Interviewer: The target is a DUF2730 family protein from an unclassified Psychrobacter, possibly just one domain of it, and the binder is a 63-residue minibinder.

Target sequence: MTVFNETTKRDIMQKYDIQLAKFAFDIVQTVVMVGISIYVWLMTNHKANSTRIRDLESRHDSEIDELDTRLTSIETKLDAMPNQQSMNTLHKRINSQSQTLHKIEGELKGIADNNAMILEKLLKN

Starting design: SSEEERERRERRRSIRFYRKLIKIKEEELKQTKNPRQRRVIRKQLRIARKLLNSAEAQDAADS

Folding the sequences together gives this model.
């Protein structure tokens, strides 16, 4: 195409009028694209977001209700504990789990330090 | 004895853990508006306070 016609290059030399027309067309096209984007955003957000939010709230409520039931069971068992030795055993088990969680936290920090460049990039977001 | 000292150390570690948990959950309750979640947090606080009271009572009896 470029080797095809030297006369076409001459037509490009009148480009100031064409440049103004292109600029006006680009402005109009930009306004239309922005308008379409706003319209699509409104239609998508209004319908899809409401449905997805409702679904997430329902799952969240179900998980909260299950946790509520477990806590009631735990409290009932705690109130029914008959003596201090049973309480001491419970405290020891909770203490052991707390120490296990602390060890896991330390191991995760070690893994994170080994991948510091990637994690720093992710943490910027 | 050495065993009694270990038991005191473990009991005081438990007291510190329960106090920290209570502080965390009290702050969470201040920031939470969902009524179901607030009920769960209050149950967690009630359980943690019962555990703390038990550990503190045992520590006081040993002193």
């Amino acid at each position: 195409m470029t080797v095809f016609n030297e006369t076409t290059k001459r037509d490009i030399m009148q480009k100031y009028d064409i440049q103004l027309a292109k600029f006006a067309f680009d402005i109009v096209q930009t306004v239309v694209m922005v308008g379409i984007s706003i319209y699509v955003w409104l239609m998508t957000n209004h319908k899809a977001n409401s449905t997805r939010i409702r679904d997430l709230e329902s799952r969240h409520d179900s998980e909260i209700d299950e946790l509520d039931t477990r806590l009631t069971s735990i409290e009932t068992k705690l109130d029914a504990m008959p003596n201090q030795q049973s309480m001491n055993t419970l405290h020891k088990r909770i203490n052991s789990q707390s120490q296990t969680l602390h060890k896991i936290e330390g191991e995760l920090k070690g893994i994170a330090d080994n991948n510091a460049m990637i994690l720093e990039k992710l943490l910027k977001n | 004895s050495s065993e009694e000292e270990r038991e005191r150390r473990e009991r005081r570690r438990s007291i510190r853990f329960y106090r920290k948990l209570i502080k965390i959950k009290e702050e969470e309750l201040k920031q939470t508006k969902n009524p179901r979640q607030r009920r769960v947090i209050r149950k967690q606080l009630r359980i943690a306070r019962k555990l703390l009271n038990s550990a503190e009572a045992q520590d006081a009896a040993d002193s």

How does this design sit on the target?

Designer: It lays two helices against helical stretches of the target. The binder's second helix follows an acidic strip, where its Arg36, Arg39, Lys43, Arg46 and Lys50 form salt bridges with the target's Asp61, Asp65, Asp68, Glu75 and Asp79. Alongside, the binder's Val40, Ile47 and Leu51 cover a nonpolar patch that includes the target's Leu71, Ile74 and Leu78. From the first helix, Phe17 and Tyr18 rest on the target's Ile94, while Tyr18 and the second helix's Ser54 both hydrogen bond to the target's His91. All the structures and binding effects here are computed predictions, not experimental measurements.

Interviewer: The first trial is Ser54Leu, in the binder's second helix. What happens?

Designer: The variant is expected to be a far weaker binder. Leucine cannot make the serine's hydrogen bond to the target's His91, and it needs much more room. Either could be responsible, but the variant has no reliably predicted pose in which to check. We keep the starting design.

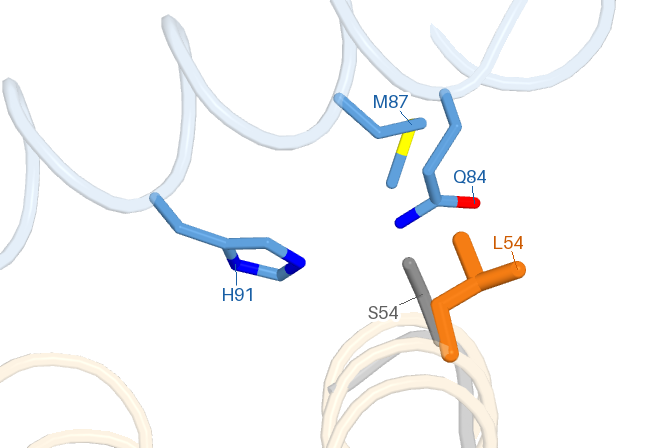
Ser54Leu laid onto the earlier pose near the target's Gln84, Met87 and His91, with the old side chain gray, the new one orange and target residues blue. Only one of the repeated predictions is pictured each time, with dashes for its possible hydrogen bonds; the discussion ignores those that don't recur across predictions.

Interviewer: What about Ser14Gln, in the first helix?

Designer: That is expected to be a weaker binder, so it is dropped. The serine only grazes the target's His91 and Asn95, whereas glutamine lies against both and hydrogen bonds to the His91 backbone. Those added contacts don't explain the loss, though a longer side chain may be awkward to accommodate here.

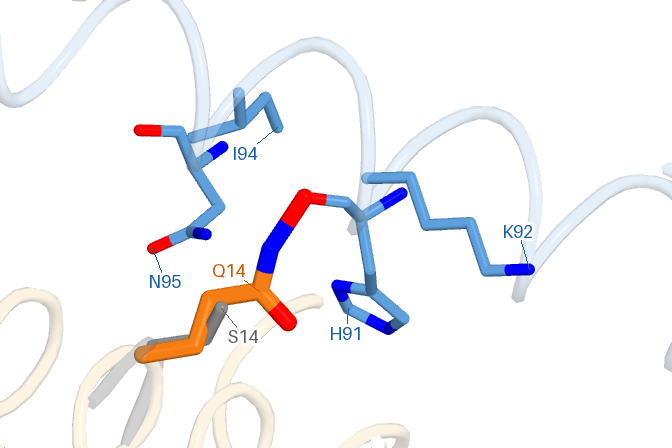
Ser14Gln, with the old binder laid onto the new pose beside the target's His91, Lys92, Ile94 and Asn95.

Interviewer: How does Lys50Asn fare?

Designer: We expect a far weaker binder, and the lysine stays. In the second helix it pairs with the target's Glu75 and Asp79 while resting against Leu78. Asparagine is short and neutral, so it probably supplies neither the charge nor the nonpolar reach. That is an inference, since the prediction no longer settles on a dependable pose.

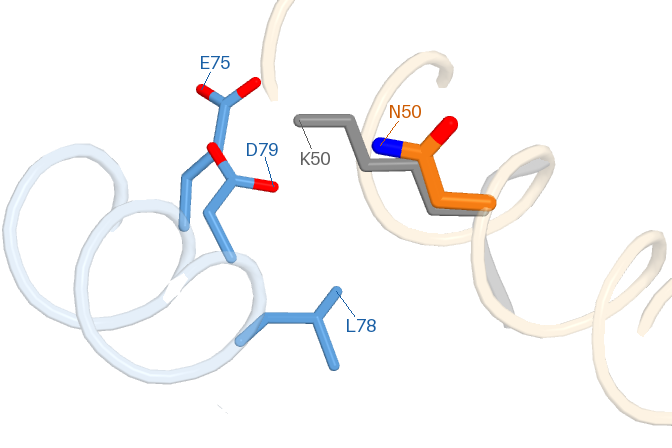
Lys50Asn laid onto the earlier pose, with the target's Glu75, Leu78 and Asp79.

Interviewer: And Phe17Met?

Designer: It is expected to bind about as well as the starting design. The first-helix phenylalanine touches the target's Ile94 and Ser98, and methionine holds on to Ile94 alone. Elsewhere, the binder's Ala55 comes up against the target's His91. A flexible nonpolar chain seems an adequate substitute for the ring, but with no gain it is not adopted.

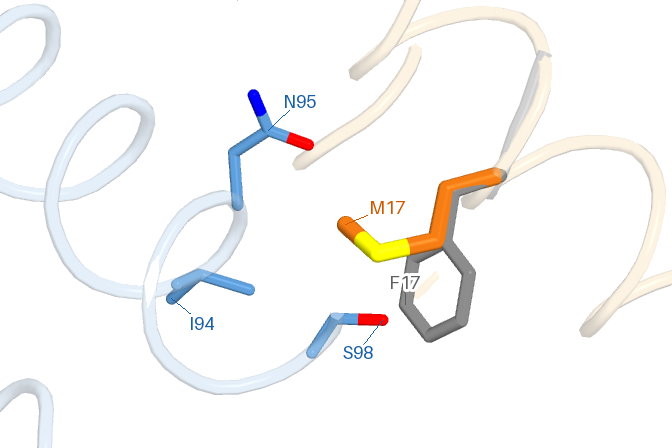
Phe17Met, with the old binder laid onto the new pose near the target's Ile94, Asn95 and Ser98.

Interviewer: What does Glu28Leu do?

Designer: This variant is expected to be a stronger binder, and it becomes the best design so far. The glutamate, in the first helix, has no lasting contact with the target, but leucine settles against the target's Ile38. The binder's Leu21 also meets the target's Val32, its Lys25 hydrogen bonds to the backbone of Val31, and its Val40 reaches Leu71. Replacing a charge with a hydrocarbon side chain plausibly lets this part of the helix engage the target's greasy stretch around Val31 and Ile38.

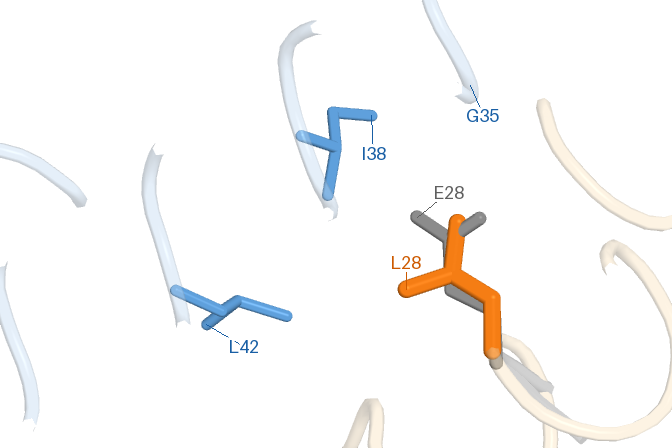
Glu28Leu, with the old binder laid onto the new pose beside the target's Gly35, Ile38 and Leu42.

Interviewer: With Leu28 in place, what comes of Ile24Phe?

Designer: Expected binding is essentially level with the best design so far. The isoleucine, a turn from Leu28, has no consistent partner. Phenylalanine lies against the target's Gly35 and Tyr39, and the binder's Lys25 gains packing on the target's Val31. A glycine leaves room for a ring, yet filling it brings no predicted benefit, so Ile24 remains.

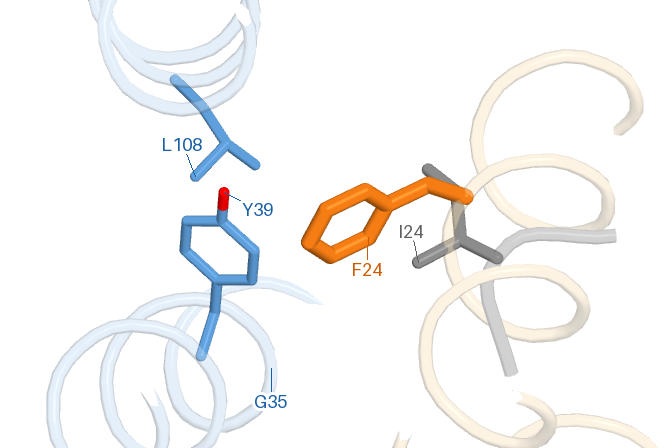
Ile24Phe, shown with the target's Gly35, Tyr39 and Leu108.

Interviewer: What is the outcome for Gln58Met, late in the second helix?

Designer: It is expected to be neither a stronger nor a weaker binder. Glutamine touches and hydrogen bonds to the target's Gln84. Methionine gives up that bond and spreads across the target's Gln84, Met87, Asn88 and His91. The wider packing may simply offset the lost polar interaction, and the mutation is set aside.

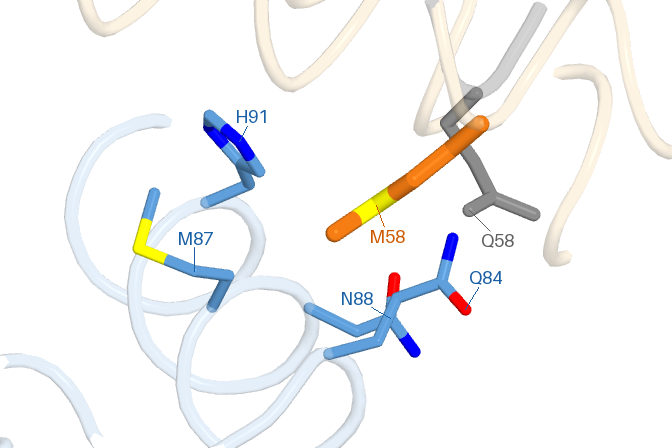
Gln58Met, shown with the target's Gln84, Met87, Asn88 and His91.

Interviewer: How about Gln44Ala, midway along that helix?

Designer: Here a stronger binder is expected, so Ala44 joins Leu28 in the best design so far. The glutamine hydrogen bonds to the backbone of the target's Thr30 and presses on Val31 and Leu71, which alanine only brushes. Meanwhile the binder's Leu21 moves from the target's Val32 to Val31, and its Lys25 packs against Val31 and Val34. Removing a bulky polar group from nonpolar surroundings may let the neighbours seat better. Alanine's strong preference for helices could also help.

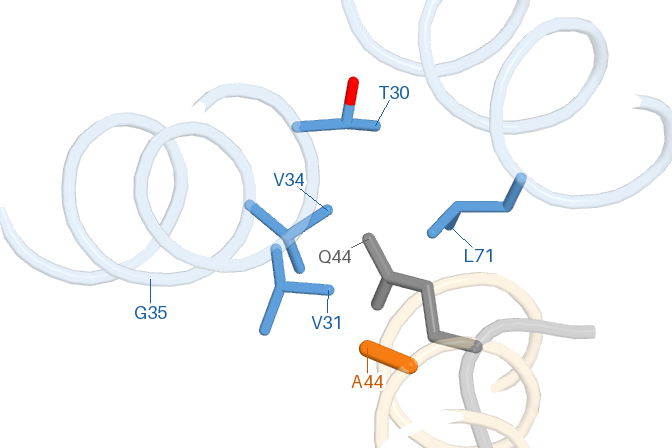
Gln44Ala, shown with the target's Thr30, Val31, Val34, Gly35 and Leu71.

Interviewer: What does Ile24Phe do on this new background?

Designer: The variant is expected to be an equally strong binder, and it is not kept. The isoleucine now contacts the target's Tyr39 and Glu105, while phenylalanine contacts Gly35 and Tyr39. The binder's Lys25 picks up the target's Gly35, but its Leu28 loses Ile38. On both backgrounds, the ring rearranges the packing without an apparent advantage.

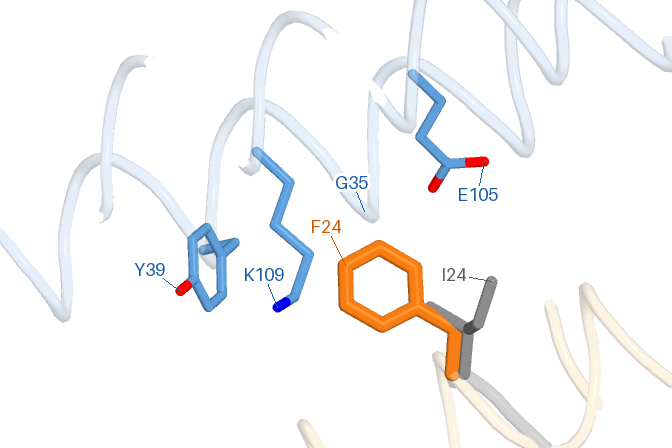
Ile24Phe, shown with the target's Gly35, Tyr39, Glu105 and Lys109.

Interviewer: What about Arg13Ala, in the first helix?

Designer: No real change in binding is expected. Arginine leans on the target's Asn95, and alanine hardly reaches it. The arginine has no salt bridge to the target to lose, and its packing looks dispensable. The best design so far is unchanged.

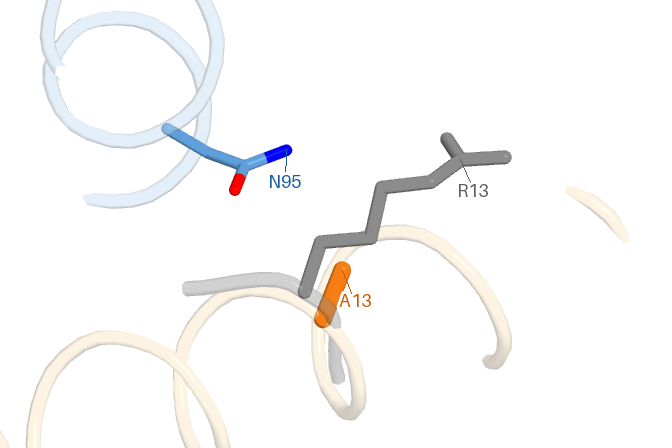
Arg13Ala, shown with the target's Asn95.

Interviewer: And its neighbour, with Ser14Ala?

Designer: This should be a comparable binder, according to the prediction. In the current design, the serine hydrogen bonds to the backbone of the target's His91, whereas alanine just skims His91 and Asn95. Taken with the glutamine result, that suggests small size matters more here than the hydrogen bond. Serine stays.

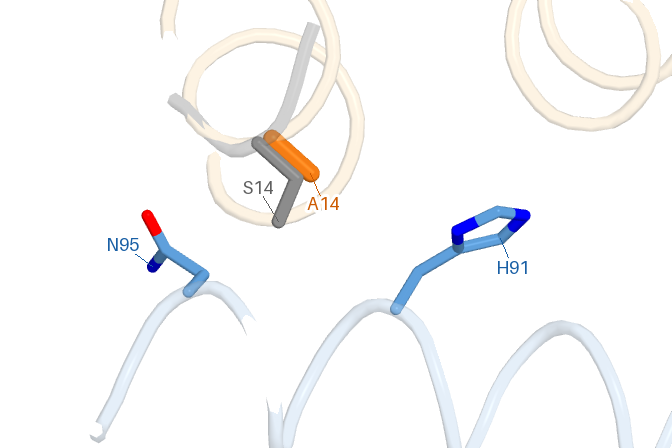
Ser14Ala, shown with the target's His91 and Asn95.

Interviewer: How does Tyr18Phe turn out?

Designer: A weaker binder is expected, so we retain the tyrosine. From the first helix it hydrogen bonds to the target's His91 and packs against both His91 and Ile94. Phenylalanine keeps only Ile94, and the binder's Ala55 loses touch with His91 too. The two side chains differ by just a hydroxyl, which points to that group as helping hold the histidine against the binder.

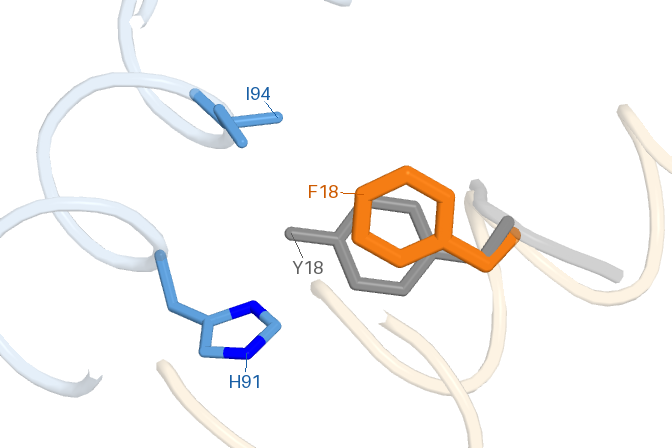
Tyr18Phe, shown with the target's His91 and Ile94.

Interviewer: What does Glu27Met bring?

Designer: Its expected strength is much the same as that of the best design so far. This first-helix glutamate has no stable contact, and methionine makes only glancing ones with the target's Ala112 and Ala116. The binder's Leu28 also slips off the target's Ile38. Unlike position 28, position 27 seems to offer a nonpolar side chain little to bury against, and the mutation is left out.

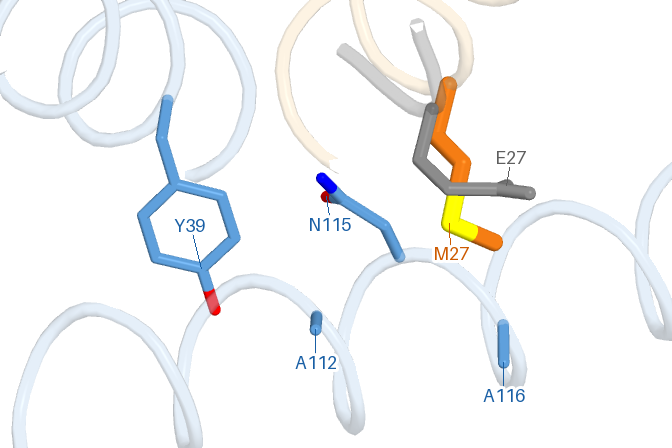
Glu27Met, shown with the target's Tyr39, Ala112, Asn115 and Ala116.

Interviewer: And Glu10Asp, earlier in the first helix?

Designer: Binding is expected to hold steady. Both acids sit at the fringe of the interface, scarcely meeting the target's Lys92 and Asn95. Shortening the side chain preserves its charge and disturbs no close contact, so Glu10 remains.

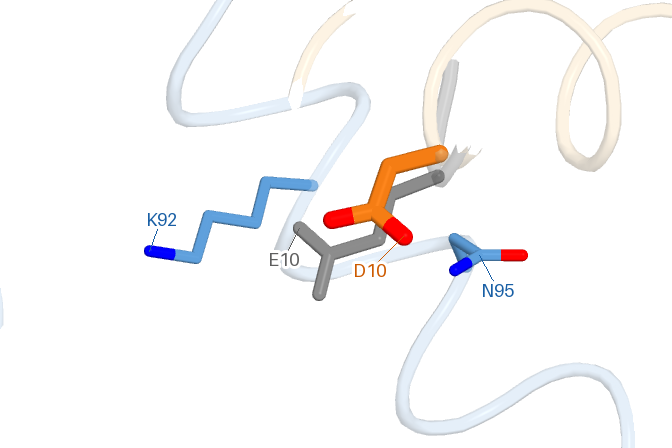
Glu10Asp, shown with the target's Lys92 and Asn95.

Interviewer: What happens with Glu27Asn?

Designer: The result is expected to be about as strong a binder as before, and it is not carried forward. Neither glutamate nor asparagine makes a persistent contact with the target. Acidic, nonpolar and neutral polar residues all fare alike here, which fits a position outside the interface proper.

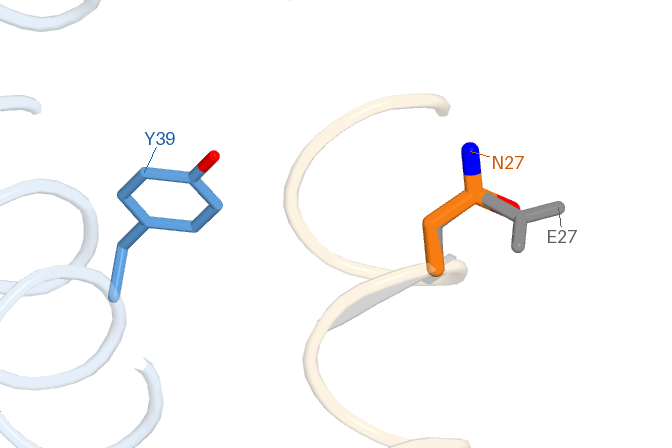
Glu27Asn, shown with the target's Tyr39.

Interviewer: What about Arg46Ile, in the second helix?

Designer: We expect no appreciable difference in binding, and the arginine stays. It packs against the target's Glu75 and forms a salt bridge with it, while isoleucine makes little contact. The binder's Lys50 also loses its packing on Glu75, though it keeps the salt bridge. That remaining bridge may be why the arginine can be spared.

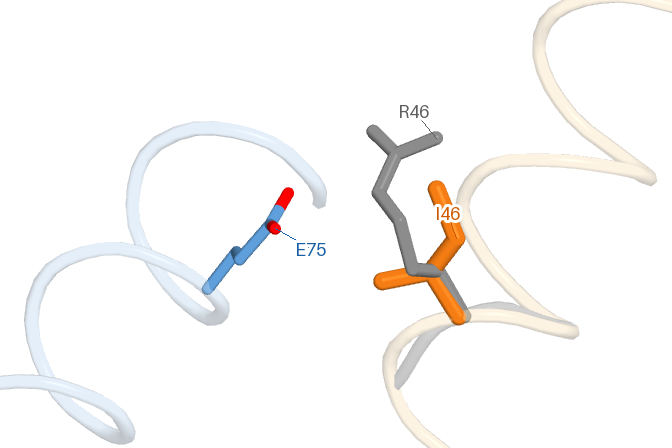
Arg46Ile, shown with the target's Glu75.

Interviewer: Which design comes out best overall?

Designer: The one carrying Glu28Leu and Gln44Ala. It is expected to be a far stronger binder than the starting design, and its interface is predicted with confidence.

Final design: SSEEERERRERRRSIRFYRKLIKIKEELLKQTKNPRQRRVIRKALRIARKLLNSAEAQDAADS

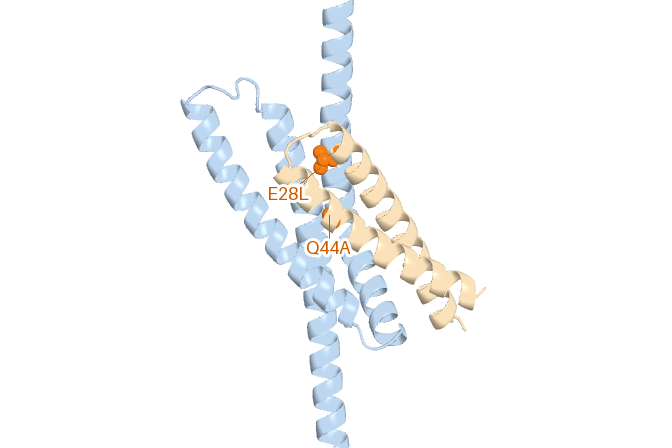
The final complex, with the target pale blue, the binder pale orange and the side chains changed from the start, Leu28 and Ala44, as orange spheres.

Interviewer: So what does this target want from a binder?

Designer: The predictions favor basic side chains along the target's acidic strip, especially the binder's Lys50 facing Glu75 and Asp79, while Arg46 is replaceable. The binder's Arg36, Arg39 and Lys43 and its nonpolar Val40, Ile47 and Leu51 also carry the modelled interface, although no trial tests them. Around the target's His91, the predictions favor hydroxyl groups, supplied by the binder's Tyr18 and Ser54, along with a small residue at binder position 14 and a nonpolar one at 17. Facing the target's greasy stretch from Val31 to Ile38, they favor leucine at binder position 28 and alanine at 44.

They argue against bulk at binder positions 14 and 54, a short neutral residue at 50, and removing the hydroxyl at 18. The mutations tried at 10, 13, 24, 27 and 58 make little predicted difference, even when they add contacts. What the predictions favor is a side chain whose size and polarity match the target surface it faces.